# Nanobody substitutions against a Planctomycetota amidophosphoribosyltransferase

A leucine on the face of a helix is the most distinctive residue of this site, with the nanobody's CDR1 and CDR2 gathered around it. Nearby lie proline-rich loops and an arginine on a strand, within reach of CDR3. The target is amidophosphoribosyltransferase from unclassified Planctomycetota, possibly a single domain of it, and the binder is a 113-residue nanobody (VHH). Every structure and every effect on binding described here comes from computation, not experiment.

Target sequence: MASFLPDGSVCPACRHRPPPWERATVLGDYRSQPVLREWILPLKHGGRRDLAEVLGRALAHRIPEARLPAPDSTPGEQRTLLVPVPLHPWRRLERGHDQARLLALALSLASGIPFQALLRRTRDTPPQGEPWAPPRARNVRDAFTLAHGPWKALGNALSPPPLAGRTVLLVDDVITSGTTAAACTKCLLRAGAERVELLALARAGA

Starting nanobody: DVQLQASGGGSVQAGGSLRLSCVASQNILRFSVMGWYRQVPGSQRERVALIGDGLTAYAGSVEGRFTISRDNAKNSIYLQMNNLKPEDSAVYYCRATNYDIYWGQGTQVTVSS

Co-folded model of the target and the binder:
């Protein structure tokens, strides 16, 4: 269960099992704040770009100034990167939109922080009936990997862009148990990110 | 190596129009966000207009007068500036981002009353 207070601090119950991310920032609590829920639902189900812009601007005000690029930053000076939690490919085909990606883009436009859809889910089409396929419970922690982005298309003999020294701001619309956020965070840390922090519109408790 | 070439600046009377262009040396599909900033001497660069996949954002002072657009085939973004005012006078910079932030050279816009 992701047990974060609105100010981003870790609640007492989570101190014994700390999450892999450094901090989490939300606008509020999904269950106890019905007005916030009424804004998030159309974004989740209707792909409302105007709501993503408004909510993204509000969430961007919560980003610490130290994470914002200087007005004249050059390559290599910006150490922060916005990365959305990936939508499952089947849900993308069903809905035609990706709310976490849209929110991350809105955050990028509002804050000036670079944005990359760097993560993908690894279990889109598992081989059917293969006896060597790992059990589903064992694979939950490895459900994400880095997407082969533009650097692969330009000549995949080149290394992917380095995450070393970078802070990743991982973006989702609502954090529930934190299981997805933890898996994404561990993937990013294994890929070399110096630290991962969460940004979301709301938490929803267990 | 990313190079951004901005052009289209110049002098114009208040109420006039200009169109800025920015051509990238690489395929602009590699950038998640592109756009325009401007700077008056002695001030920090300020956001004017940004474009990403499916979203645009404008500074309040230019909304309704400026339009950002993207032409992937020409590896370019544009800023159409209508109803120009003297306070729009500045050096305009093209900006693109992926993992890092890249700037073009500025192009001067001067609006006389």

Residues are numbered sequentially along each chain, not by an antibody scheme. All substitutions are in the binder, and each candidate is made from the running best and compared with it.

## Candidate 1: Y99D

Y99D ranks far worse than the starting design. In CDR3, the tyrosine rests against the target's L81 and R166, and its backbone hydrogen-bonds to R166. An aspartate might seem a natural partner for that arginine, but the variant has no reliable predicted pose. Trading a large, mostly nonpolar side chain for a short charged one probably suits the neighbouring leucine poorly.

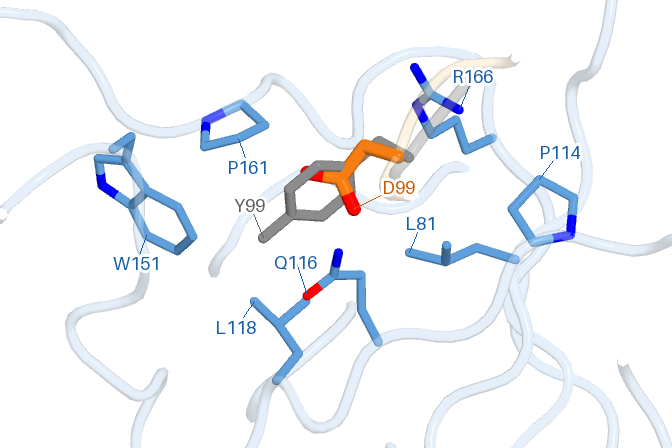
Y99D laid onto the earlier pose near the target's L81 and R166, with the old side chain gray, the new one orange and target residues blue. Dashes in these pictures mark polar contacts in a single prediction; the text follows the consensus of the predictions, so the two can differ.

## Candidate 2: Y102N

With Y102N, the design ranks far worse. This CDR3 tyrosine lies against P75 in a target loop, and aromatic rings commonly pair well with proline. Asparagine offers little comparable surface, which may be why the variant cannot be placed on the target with confidence.

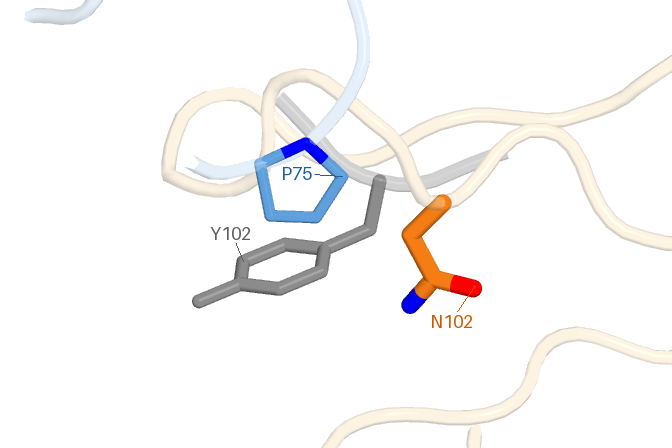
Y102N laid onto the earlier pose beside the target's P75.

## Candidate 3: I101K

I101K ranks far worse, and its binding mode is uncertain. The CDR3 isoleucine sits among the target's P69, Q78 and P114. Lysine brings a charged tip to a spot with no acidic residue among those partners, and the cost of shedding water there is a plausible explanation.

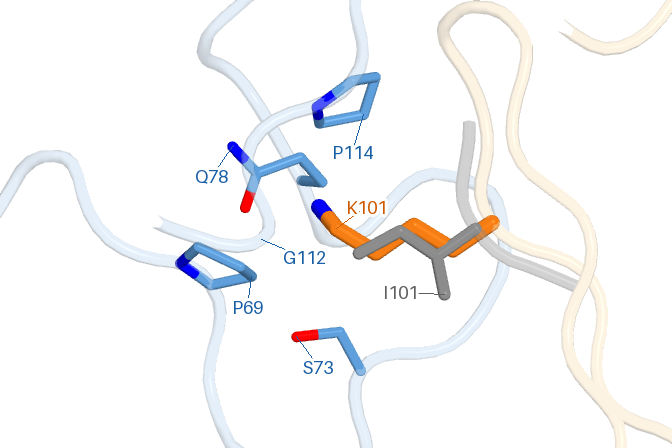
I101K laid onto the earlier pose among the target's P69, Q78 and P114.

## Candidate 4: Y99E

Y99E also ranks far worse. Glutamate reaches farther than aspartate, yet no dependable pose replaces the tyrosine's contacts with the target's L81 and R166. Extra length does not rescue an acid here, which suggests that the charge itself is unwelcome.

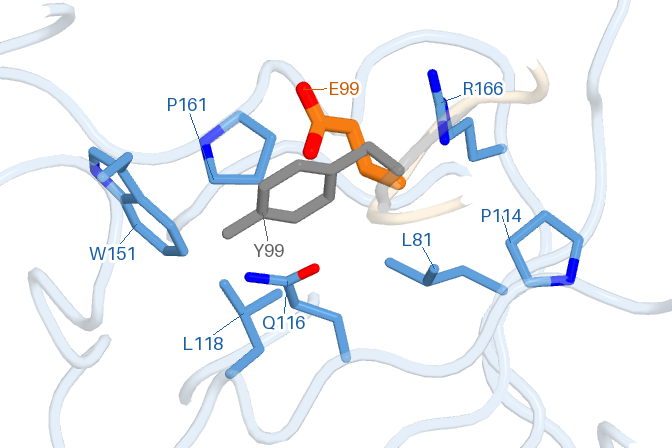
Y99E with the target's L81, L118, P161 and R166.

## Candidate 5: N98D

N98D ranks better and becomes the running best. The CDR3 asparagine only grazes the target's L81, P114, F115 and Q116, whereas the aspartate forms a backbone hydrogen bond to Q116. Since that bond uses the main chain, the benefit may come from how the loop settles.

Other contacts shift too. The binder's R30 moves from the target's L154 to W151, and binder Y99 now lies against L81, Q116, L118, P161 and P162 while keeping its backbone bond to R166.

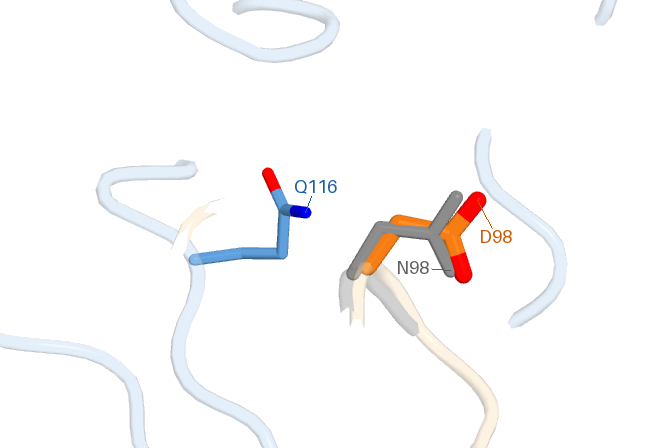
N98D beside the target's Q116.

## Candidate 6: Y99D

Tried again with D98 in place, Y99D ranks far worse than the running best and once more lacks a trustworthy pose. The tyrosine it removes occupies a patch lined by the target's L81, L118, P161 and P162. Such nonpolar surroundings would offer a carboxylate little in return for the water it loses.

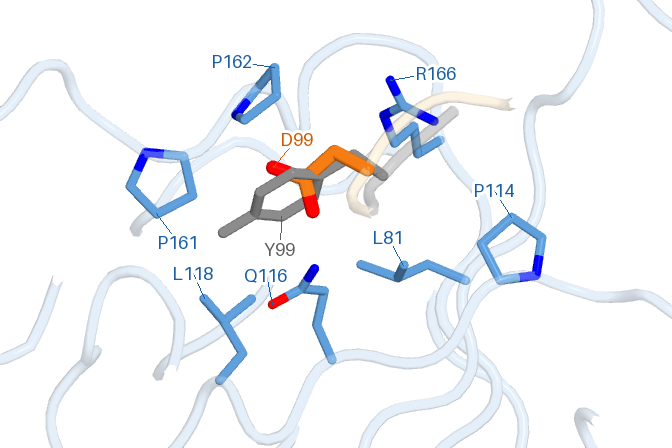
Y99D laid onto the earlier pose near the target's L81, L118, P161, P162 and R166.

## Candidate 7: D53W

D53W ranks far worse. In the running best, this CDR2 aspartate forms a salt bridge with R101 on a target helix. Tryptophan removes the charge and adds considerable bulk. The resulting complex is too uncertain to show which change matters more.

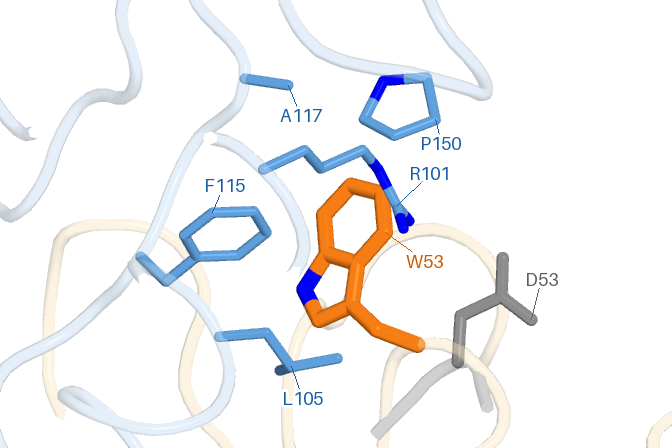
D53W laid onto the earlier pose near the target's R101, L105 and F115.

## Candidate 8: Y102K

The Y102K candidate ranks far worse, with no convincing placement on the target. Lysine has a longer hydrocarbon stretch than asparagine, but neither presents a flat face to the target's P75. Both results fit a preference for the ring, although other nonpolar residues remain untested.

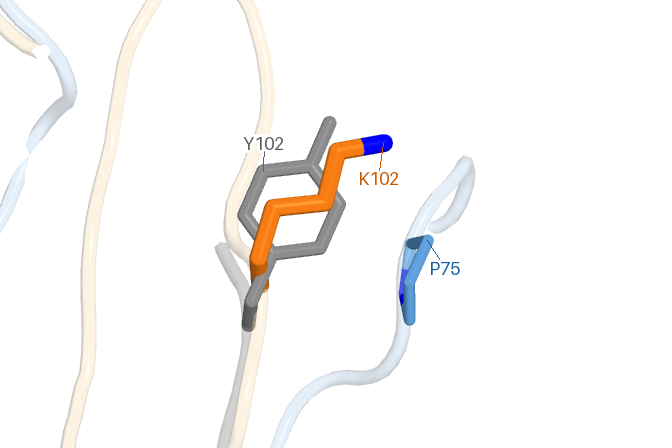
Y102K next to the target's P75.

## Candidate 9: A57I

A57I ranks worse. The CDR2 alanine touches the target's L109, the helix leucine that binder V33, L50 and L55 also contact. Isoleucine keeps that contact and reaches the target's E53, while framework R47 gains a hydrogen bond to the L109 backbone. The added contacts do not pay off, perhaps because a branched nonpolar group crowds the glutamate.

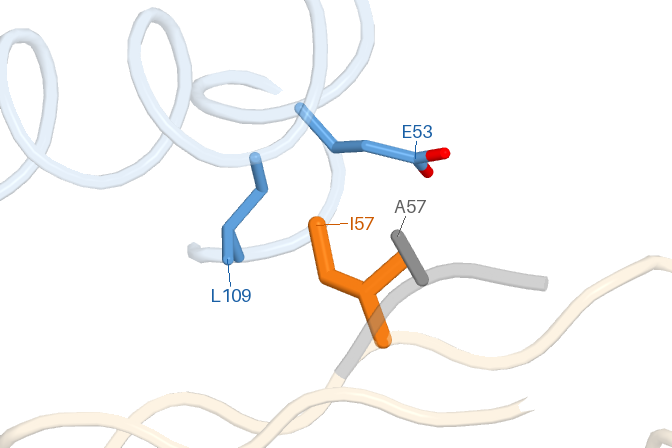
A57I with the target's E53 and L109.

## Candidate 10: D53Q

For D53Q, the ranking is far worse. The salt bridge to the target's R101 becomes a hydrogen bond from a neutral amide. Binder R30 loses the target's W151 and binder L55 loses A106, although binder R47 gains a bond to the L109 backbone. Glutamine is much smaller than tryptophan and still fares badly, pointing to the lost charge as the common factor.

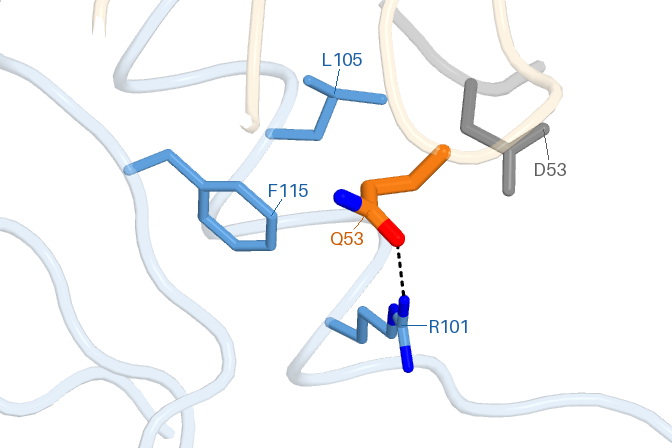
D53Q with the target's R101, L105 and F115.

## Candidate 11: V33F

V33F ranks far worse, and the modelling does not settle on a pose. This CDR1 valine meets the target's L109. Phenylalanine is also hydrophobic but much larger, so the likely problem is a lack of room against the helix.

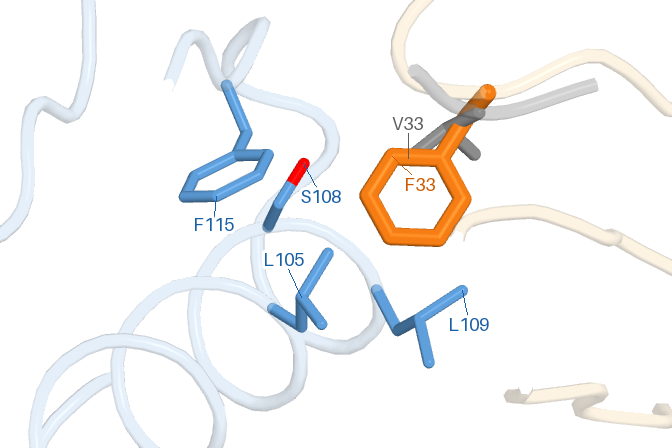
V33F near the target's L105, S108, L109 and F115.

## Candidate 12: D100L

D100L ranks far worse. The CDR3 aspartate touches the target's P75 and forms a salt bridge with R166. Leucine retains P75 and adds Q78, but cannot pair with the arginine, which is probably the main cost.

The wider interface rearranges as well. Binder N27, S32 and D53 gain contacts with the target's L154, Q116 and R49, respectively. Meanwhile, binder A57 leaves L109, and both D98 and Y99 lose their contacts with Q116.

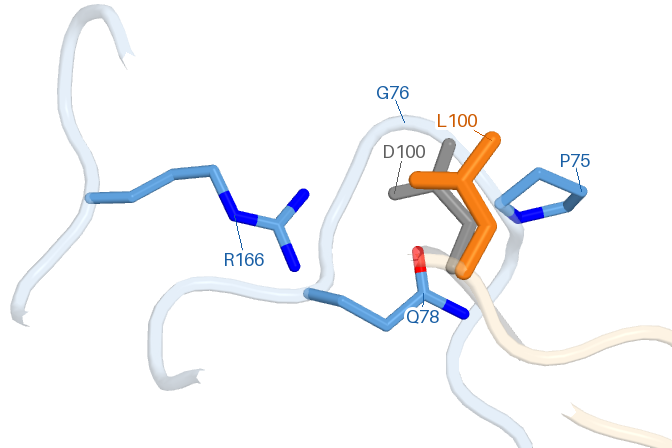
D100L among the target's P75, G76, Q78 and R166.

## Candidate 13: A57S

A57S ranks better and is carried forward alongside N98D as the running best. Serine touches the target's L109 just as alanine does, so the contacts do not explain the gain. Taken with A57I, the result suggests that a small side chain suits this position, and a hydroxyl may be comfortable near the target's E53.

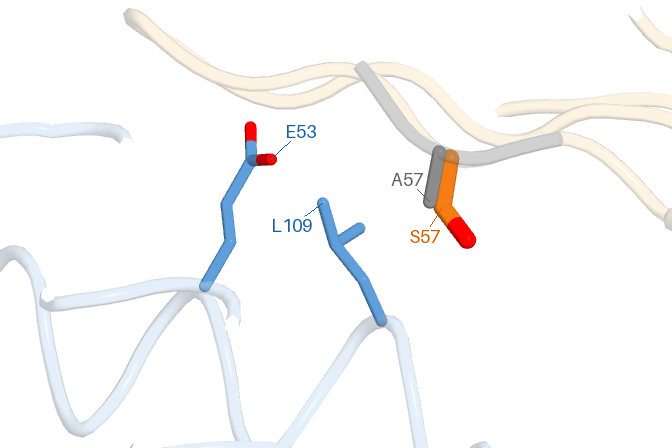
A57S with the target's E53 and L109.

## Candidate 14: R30K

R30K ranks about the same and is not kept. In the current running best, this CDR1 arginine only brushes the target's Q116, while lysine lies against W151. Either long, basic side chain seems acceptable, and the tryptophan contact brings no evident advantage.

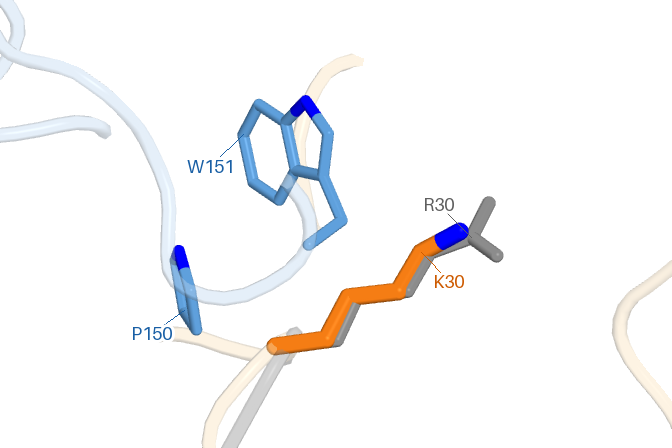
R30K near the target's P150 and W151.

## Candidate 15: D53E

D53E leaves the ranking essentially unchanged, so the aspartate stays. In the design carrying S57, binder D53 makes only slight contact with the target's R101 and L105. The longer glutamate forms a salt bridge with R101 without a clear gain. Across the variants here, keeping a negative charge near the arginine appears more important than the exact pairing geometry.

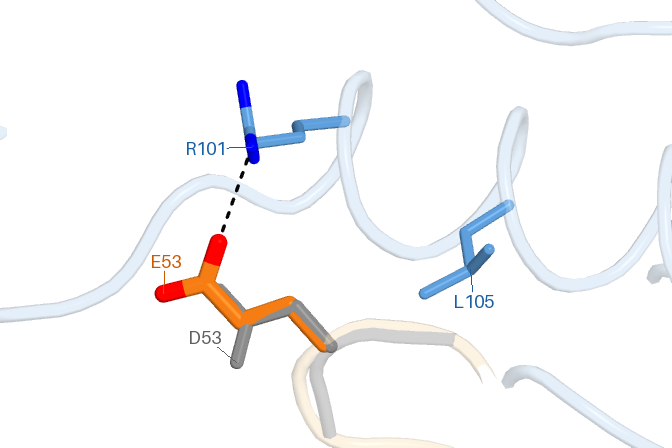
The binder's D53E with the target's R101 and L105.

## Candidate 16: D98Q

D98Q ranks level with the running best and is not adopted. Glutamine preserves the backbone hydrogen bond to the target's Q116. Since a neutral residue does as well as aspartate, the earlier gain from N98D is unlikely to depend on negative charge.

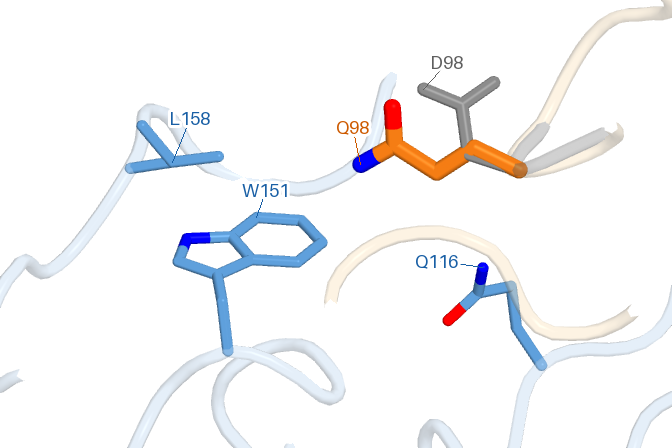
D98Q near the target's Q116, W151 and L158.

## Candidate 17: R95K

R95K makes no appreciable difference to the ranking, and the arginine is retained. This CDR3 residue hydrogen-bonds to the backbone of the target's G112, which lysine scarcely reaches. That bond therefore looks dispensable, at least when the position stays positively charged.

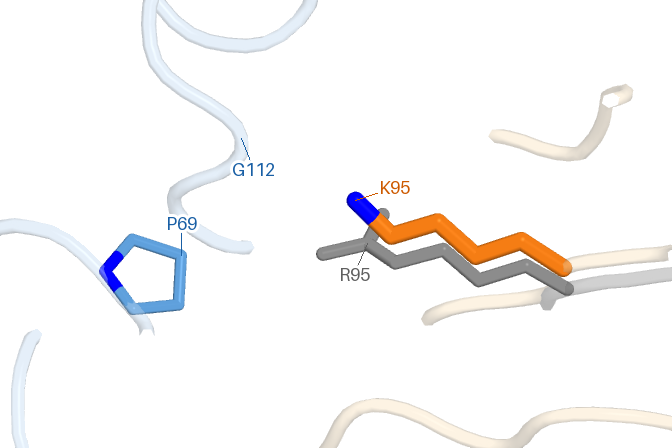
R95K with the target's P69 and G112.

## Candidate 18: Y99V

Y99V ranks about the same, leaving the running best unchanged. Valine gives up the target's L118 and P162, but still touches L81, Q116 and P161, rests against R166 and keeps the backbone bond to it. Binder D100 gains a hydrogen bond to the G76 backbone and binder I101 contacts P114, while D98 loses its bond to Q116.

The aromatic ring is thus not essential. Set against the aspartate and glutamate results, this suggests that the position needs an uncharged side chain with nonpolar surface.

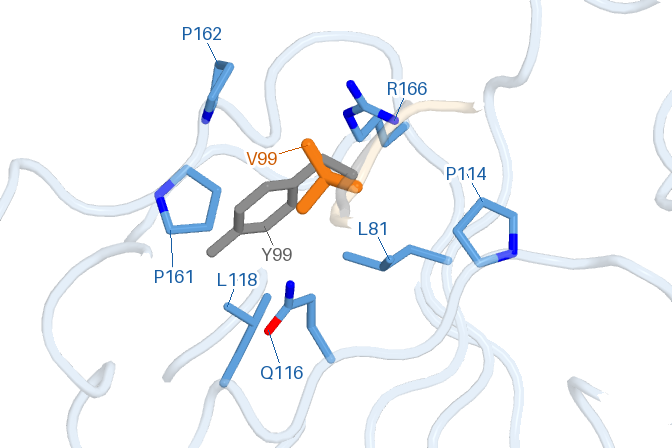
Y99V among the target's L81, Q116, L118, P161, P162 and R166.

## The final design: A57S/N98D

The best design overall carries A57S/N98D. It ranks far better than the start, and its interface is predicted with confidence.

Final nanobody: DVQLQASGGGSVQAGGSLRLSCVASQNILRFSVMGWYRQVPGSQRERVALIGDGLTSYAGSVEGRFTISRDNAKNSIYLQMNNLKPEDSAVYYCRATDYDIYWGQGTQVTVSS

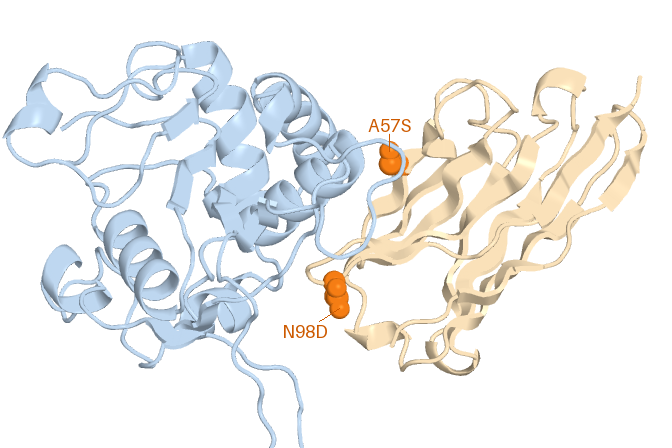
The final complex, with the target pale blue, the binder pale orange and the substituted side chains S57 and D98 as orange spheres.

## What this target wants from a binder

In CDR3, the predictions favor nonpolar surface with a well-placed acid. Binder position 99 suits tyrosine or valine against the target's L81 and P161, with a backbone bond to R166. The charged partner for that arginine belongs next door, at D100. I101 near the target's P69 and Y102 against P75 are both worth preserving, and position 98 accepts aspartate or glutamine beside Q116.

Around the target's L109, the predictions favor modest size: valine at binder position 33 and serine at 57. Position 53 is best kept as aspartate or glutamate near the target's R101. Positions 30 and 95 accept either arginine or lysine. Binder S32, L50, L55, T97 and framework Q44, R45 and W103 also contribute modelled contacts, but their preferences are untested.

The changes to avoid, as computed, are acids at 99, lysine at 101, asparagine or lysine at 102, added bulk at 33 or 57, and loss of the negative charge at 53 or 100.